# Designing a minibinder against a tail assembly chaperone

How does a small protein grip a surface where aromatic rings lie among charged and polar groups? Rings need cover from water, while polar groups need new partners for the water they give up. This site on a tail assembly chaperone poses both problems to a 68-residue minibinder with an acidic N-terminal loop and two helices.

Target sequence: MGLANYRNNSNSSTFFNPSKNQDATAIAFKVHDVEHNTEGYGGQTADRIYADVTIFHTLQDLNNGTPETIPNAIIEKARGNNDRPHSMIRELEAYLGEEQAFKLATVRTKNGFNAVILKPLDDAIYDLVAAYVDRRDSQPTPNTDTGDDVDIDSI

Starting binder: NDYEYYDEDDDDDEDSLLQMFRRIVRPIAWLMEAMESGDMSPEEARLAIEQLEQYIDEFFFAAKAAAQ

Modelled complex:
């Protein structure tokens, strides 16, 4: 255990950047909230997902259960010309209050530009992520898990 | 290759790299004005810079594919 982080004025929020994580083996999103028509920084209109993000950068991270985690991340996407939320926002919104895993993929728009979207995982990879999530969620905080089964000196 | 067009990610919604570029330029000008006036906390500045980086990365990934 290292030094604790200073917490007084920190809302540890950070943006999840899909472009920088395209090569991840799997990414799980535990969705907490959705904001539509958020006035983005500098007056841009966007939509946001607030989620805990678990990134398995490699298959080894997945096999060993050693992902990167980003608590309370912001997934933000600007709207296009048809004034609909980006597909990533709409996909994640469907799992509000839940957790679901995907891979990122690049698709070509009809104007010839790239967009990053969510796609389902292969079944084998999905099963591994599901197993990790089940193990993680079955372990209360370490201080309480040991107390649940074995209270030292139940005073 | 196996590229698929997504209905919602079809660039009818984003007509051009110009719109993506505007999502970068406008926030830069606003951010500089806000920092010069002293109206921005350090945390607000950090989040603004992170948001800006995201849009910059989106622009370059889109433009890179168009250039290839």
């Amino acid at each position: 255990m290292g030094l604790a982080n200073y917490r007084n004025n920190s809302n540890s929020s950070t943006f999840f950047n899909p472009s920088k994580n395209q090569d991840a083996t799997a990414i799980a999103f535990k969705v907490h909230d959705v904001e539509h028509n958020t006035e983005g920084y500098g007056g841009q209109t966007a939509d946001r997902i607030y989620a805990d993000v678990t990134i398995f950068h490699t298959l080894q991270d997945l096999n060993n259960g050693t992902p990167e985690t980003i608590p309370n991340a912001i997934i933000e996407k600007a709207r296009g010309n048809n004034d609909r939320p980006h597909s990533m926002i709409r996909e994640l919104e469907a799992y509000l209050g839940e957790e679901q895993a995907f891979k990122l993929a690049t698709v070509r728009t009809k104007n010839g530009f790239n967009a990053v979207i969510l796609k389902p995982l292969d079944d084998a990879i999905y099963d591994l992520v599901a197993a990790y999530v089940d193990r993680r969620d079955s372990q209360p905080t370490p201080n309480t898990d040991t107390g649940d089964d074995v209270d030292i000196d139940s005073i | 290759n196996d590229y698929e067009y997504y209905d919602e990610d079809d660039d009818d919604d984003e007509d051009s790299l110009l719109q993506m570029f505007r999502r970068i330029v406008r926030p830069i000008a606003w951010l500089m004005e806000a920092m010069e006036s002293g109206d921005m906390s350090p945390e607000e500045a950090r989040l603004a810079i992170e948001q800006l980086e995201q849009y910059i990365d989106e622009f370059f990934f889109a433009a890179k594919a168009a250039a290839q």

Each step makes substitutions in the parent sequence, the best binder so far. All structures and changes in binding are computed, and none is confirmed by measurement.

## D11E, L17I, D57F and F61S

What happens when D11E in the loop joins L17I in helix 1 and D57F and F61S in helix 2? Predicted affinity decreases sharply, and no reliable binding position emerges. F57 cannot reproduce the aspartate's hydrogen bond to target N17 or its salt bridge to target K20. That loss is a plausible cause, though the other substitutions may contribute.

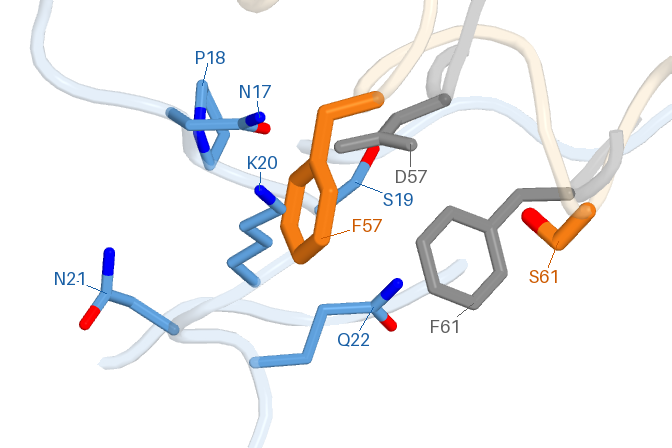
F61S and D57F overlaid on the parent pose near target N17, K20 and Q22, with old side chains gray, new ones orange and target residues blue. In every panel, a dashed line is a polar contact in that particular model; only those that persist from model to model count as bonds in the text.

## D12E and A62G

How do D12E in the loop and A62G in helix 2 fare? The modelled interface deteriorates severely, leaving the binder's placement uncertain. In the parent sequence, D12 rests against target K110, and A62 grazes target F113 and N114. Flexible glycine may weaken the helix, but these modest contacts do not explain so large an effect.

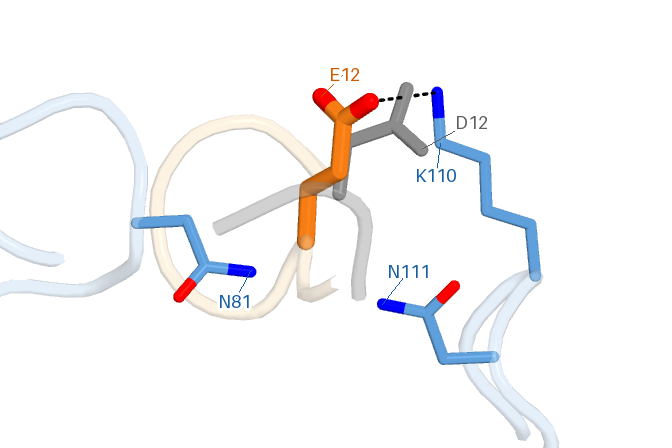
D12E beside target N81, K110 and N111.

## Q51R

What does Q51R do in the middle of helix 2? Predicted affinity increases. Glutamine lies against target F15 and Y41 and hydrogen-bonds to target E76. Arginine keeps that packing, forms a salt bridge with E76 and hydrogen-bonds to the backbone of target E39.

A long chain with a positive tip seems to suit this aromatic and acidic patch, despite the like charge of target R48 nearby. Binder L52 also meets target Y41, as binder W30, M40 and A48 leave it. Q51R is carried forward.

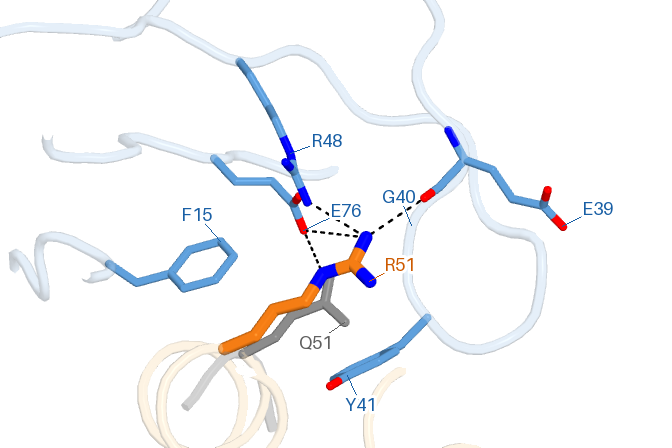
Q51R among target F15, E39, Y41, R48 and E76.

## E8D, Q54N, F61V and A65G

What if E8D, Q54N, F61V and A65G all shrink their side chains? The combination is predicted to stabilize the complex and becomes the parent sequence. In the loop, D8 gains a backbone hydrogen bond to target K110. Along helix 2, N54 stays against target N17 but loses a hydrogen bond to the target E76 backbone, V61 keeps target N114 and V116 while releasing Q22 and T106, and G65 makes only light contact. With so many contacts lost, the source of the gain is unclear.

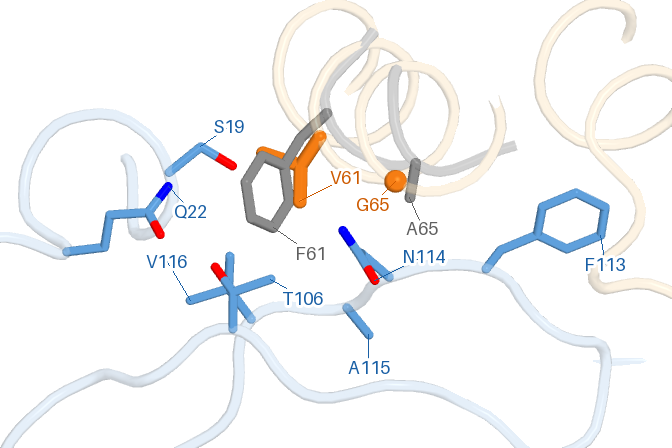
F61V and A65G near target Q22, T106, F113, N114 and V116.

## D11E and A62T

Does pairing D11E with A62T change anything? Predicted affinity decreases, so neither is kept. E11 only brushes target N111. T62 packs against target F113 and forms a backbone hydrogen bond with target N114, while binder V61 trades packing on N114 for a hydrogen bond. Branched threonine may sit less comfortably in a helix than alanine, but the contacts offer no clear explanation.

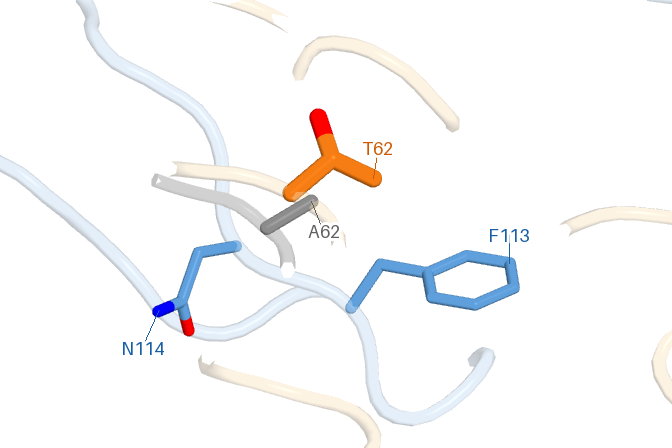
A62T beside target F113 and N114.

## P27T and E36A

What follows from P27T and E36A in helix 1? Predicted affinity is essentially unchanged, and the parent sequence stays. Threonine lies against target Y41 as proline does, and position 36 has no lasting contact either way. The binder shifts, and gains and losses seem to cancel: its D8, for example, replaces its D7 in a salt bridge with target R90.

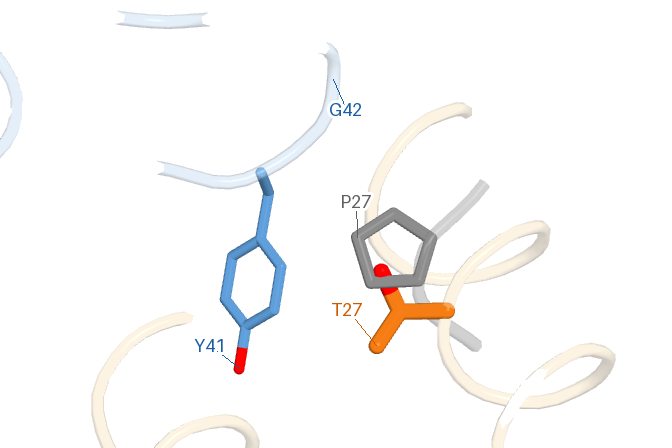
P27T next to target Y41 and G42.

## E14D, L17N, E53A and D57R

How does the complex respond to E14D, L17N, E53A and D57R? These helix substitutions are predicted to destabilize it greatly, with no dependable pose. Binder E53 and D57 normally pair with target K20; alanine removes a charge and arginine reverses one. L17N also makes a partner of target F113 polar, and E14D shortens one of target N81. Any of these could matter.

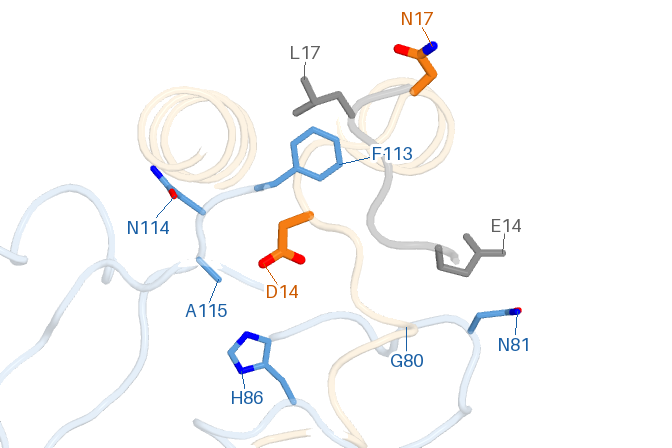
E14D and L17N overlaid on the parent pose near target N81 and F113.

## D12Y and E43D

What comes of D12Y in the loop with E43D in helix 2? The modelled interface holds about level, and neither is adopted. Where aspartate makes only glancing contacts, Y12 packs against target T109 and A115 and gains a backbone hydrogen bond to target N111. Perhaps offsetting this, D43 loses the hydrogen bond to target S12, and binder D7 its salt bridge to target R90.

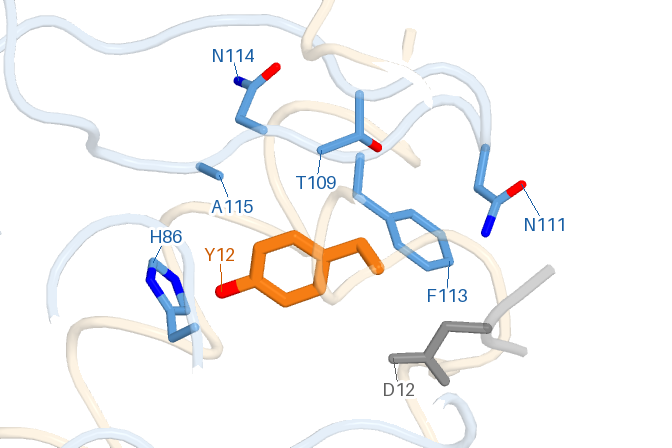
D12Y near target T109, N111 and A115, with the old binder overlaid on the new pose.

## D7Y and D10H

What if D7Y and D10H make the loop less acidic? Predicted affinity stays about the same, and the parent sequence stands. Position 7 exchanges its salt bridge with target R90 for packing on target T109, and position 10 loses its hydrogen bond to target N82. New packing, including binder V61 against target A115, may compensate.

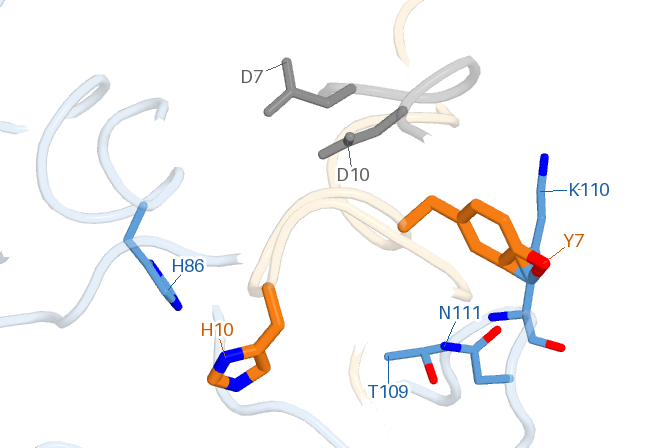
D7Y and D10H near target H86 and T109, with the old binder overlaid on the new pose.

## D13T and P27T

How does P27T fare alongside D13T in the loop? The modelled interface improves, and both enter the parent sequence. T13 packs against target T109, whereas aspartate only skims target N111; T27 stays on target Y41. Binder D12 also gains packing on target S87, and binder E14 a hydrogen bond to target Q44. Since P27T with E36A is neutral, D13T is the likelier contributor, perhaps through its uncharged, methyl-bearing side chain, though it is not tested alone.

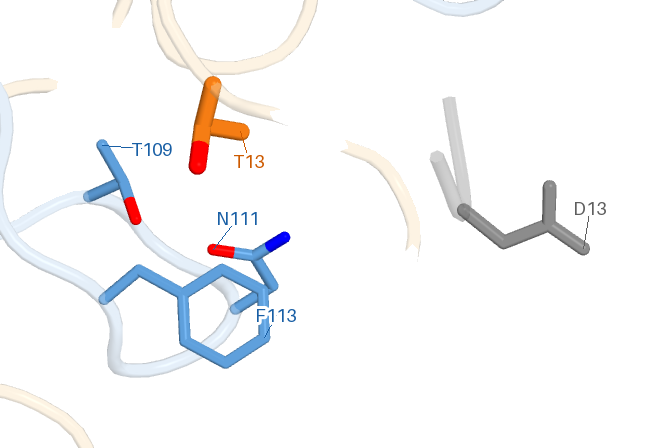
D13T near target T109, N111 and F113, with the old binder overlaid on the new pose.

## D11E and D12Y

What do the loop neighbours D11E and D12Y do together? Predicted affinity increases, and both are kept. The old aspartates face target N82, R84, H86, S87 and R90. In a shifted pose, E11 hydrogen-bonds to target T109 and the K110 backbone, while Y12 lies against target F113, N114 and A115. Binder D7 regains its salt bridge with target R90.

Longer reach and a broad ring plausibly suit this stretch of the target. Neither substitution brings a gain in its earlier pairing, so the benefit probably depends on context.

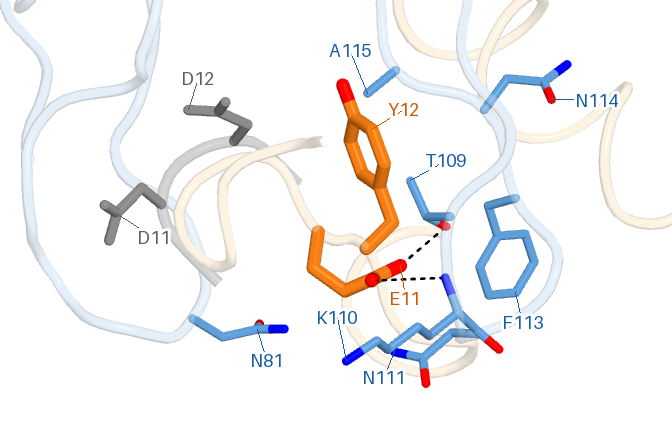
D11E and D12Y near target T109, K110 and F113, with the old binder overlaid on the new pose.

## L52V and E53D

What is the effect of shortening adjacent helix 2 residues through L52V and E53D? The modelled interface deteriorates markedly. V52 loses both the packing and the backbone hydrogen bond that leucine makes with target Y41. D53 keeps the salt bridge to target K20 but no longer lies against it. Reach appears to matter even when chemical class is preserved, and the pair is dropped.

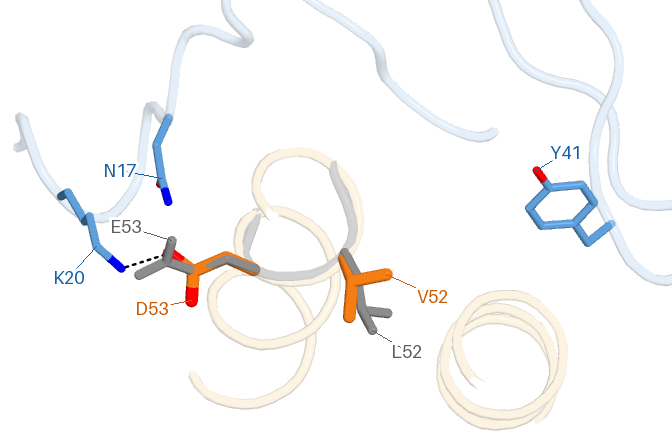
E53D and L52V with target N17, K20 and Y41.

## E43H

And E43H, near the start of helix 2? It is predicted to destabilize the complex and is set aside. Glutamate grazes target S13, while histidine grazes target S10, N11 and S12. Losing the negative charge might matter, but such faint contacts do not account for the result.

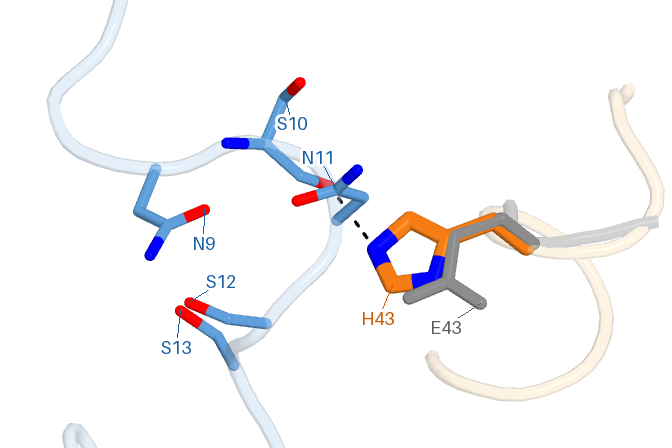
E43H beside target N9 through S13.

## Y3F, D7A, E14D and L47I

Where do Y3F, D7A, E14D and L47I lead? Predicted affinity decreases steeply, so the parent sequence remains. A7 gives up the salt bridge with target R90 for a backbone hydrogen bond with target R108, D14 moves from target F113 to N81, and F3 loses a faint contact. The pose shifts, and binder D9 loses its bonds to target N82 and R84. Because I47 still meets target F15, the rearranged loop seems the likelier cause.

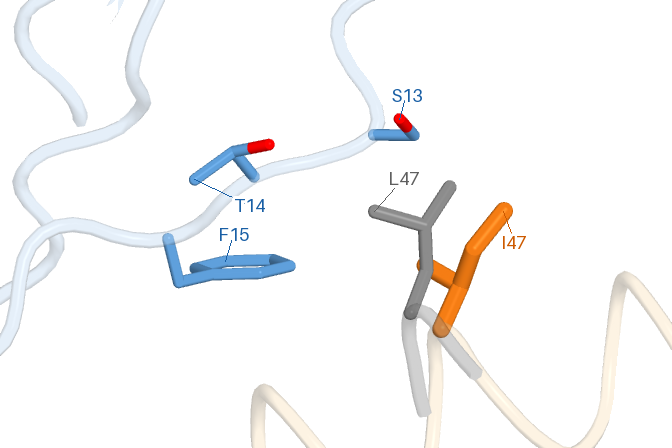
L47I near target S13, T14 and F15.

## Y55W and D57T

How does helix 2 take Y55W and D57T? The modelled interface deteriorates greatly, and neither is retained. Tryptophan stays against target Y41 but loses tyrosine's hydrogen bond to target Q44. Threonine keeps the hydrogen bond to target N17 but cannot form the salt bridge with target K20. Each does only part of the old job, which may explain the decline and the shifted pose.

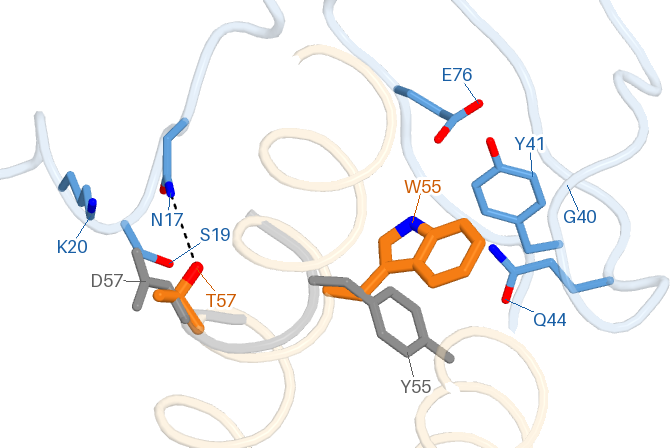
Y55W and D57T among target N17, K20, Y41 and Q44.

## Y12W and L52F

What about the larger side chains of Y12W and L52F? They are predicted to destabilize the complex substantially and are discarded. W12 keeps target F113 but loses packing on target N114 and A115 and the backbone hydrogen bond to N111. F52 preserves leucine's contacts with target Y41. The losses point toward tryptophan, although either bulky residue could cause the accompanying shift in pose.

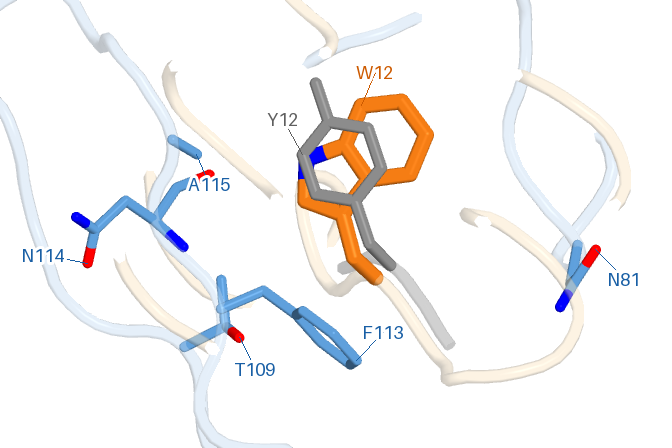
Y12W near target F113, N114 and A115.

## L17F, E43R, R51D and K64L

What results from L17F, E43R, R51D and K64L across the helices? Predicted affinity decreases drastically, and the binder cannot be placed with confidence. R51D puts a short acid where arginine pairs with target E76, so repulsion is a reasonable suspect. However, L17F also enlarges a partner of target F113, and the other substitutions alter charge at lightly contacting positions. None is kept.

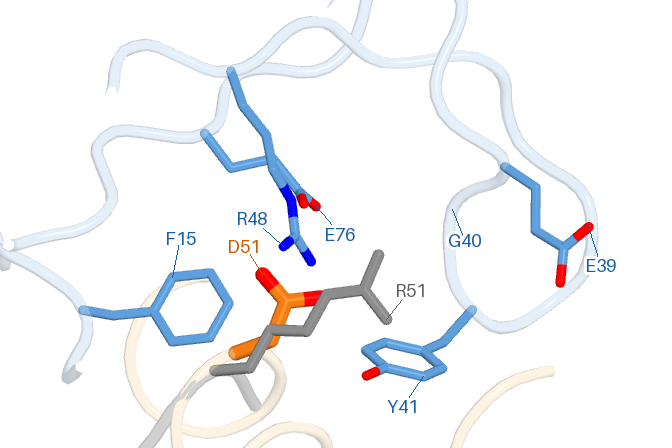
R51D with target F15, E39, Y41, R48 and E76.

## What this target wants from a binder

The best design comes from the D11E and D12Y step and also carries E8D, D13T, P27T, Q51R, Q54N, F61V and A65G. Its interface is modelled with confidence, and its predicted affinity is far above that of the starting binder.

Final binder: NDYEYYDDDDEYTEDSLLQMFRRIVRTIAWLMEAMESGDMSPEEARLAIERLENYIDEFFVAAKGAAQ

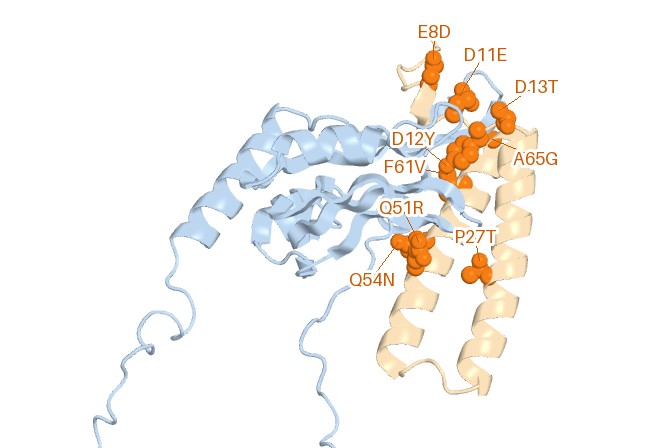
The final complex, with the target pale blue, the binder pale orange and side chains that differ from the start as orange spheres.

Along helix 2, the predictions favor side chains that combine packing with polar pairing. The clearest case, tested alone, is arginine at 51, reaching across target F15 and Y41 to E76. Combined substitutions suggest leucine at 52 against target Y41, tyrosine at 55 for target Y41 and Q44, and glutamate at 53 with aspartate at 57 around target K20.

In the N-terminal loop, they favor acids at 7 and 9 facing target R90, with 9 also reaching target R84, followed by glutamate at 11 and tyrosine at 12 along target T109 to A115. Nearby, binder E14 and L17 help cover target F113.

The predictions discourage removing the charges that face target K20 and E76, shortening the side chains at 52 and 53 together, enlarging those at 12 and 52 together, and placing histidine at 43. Variants that replace binder L17 or A62 also fare poorly. Most of these cautions rest on grouped substitutions, so each residue's share remains an inference.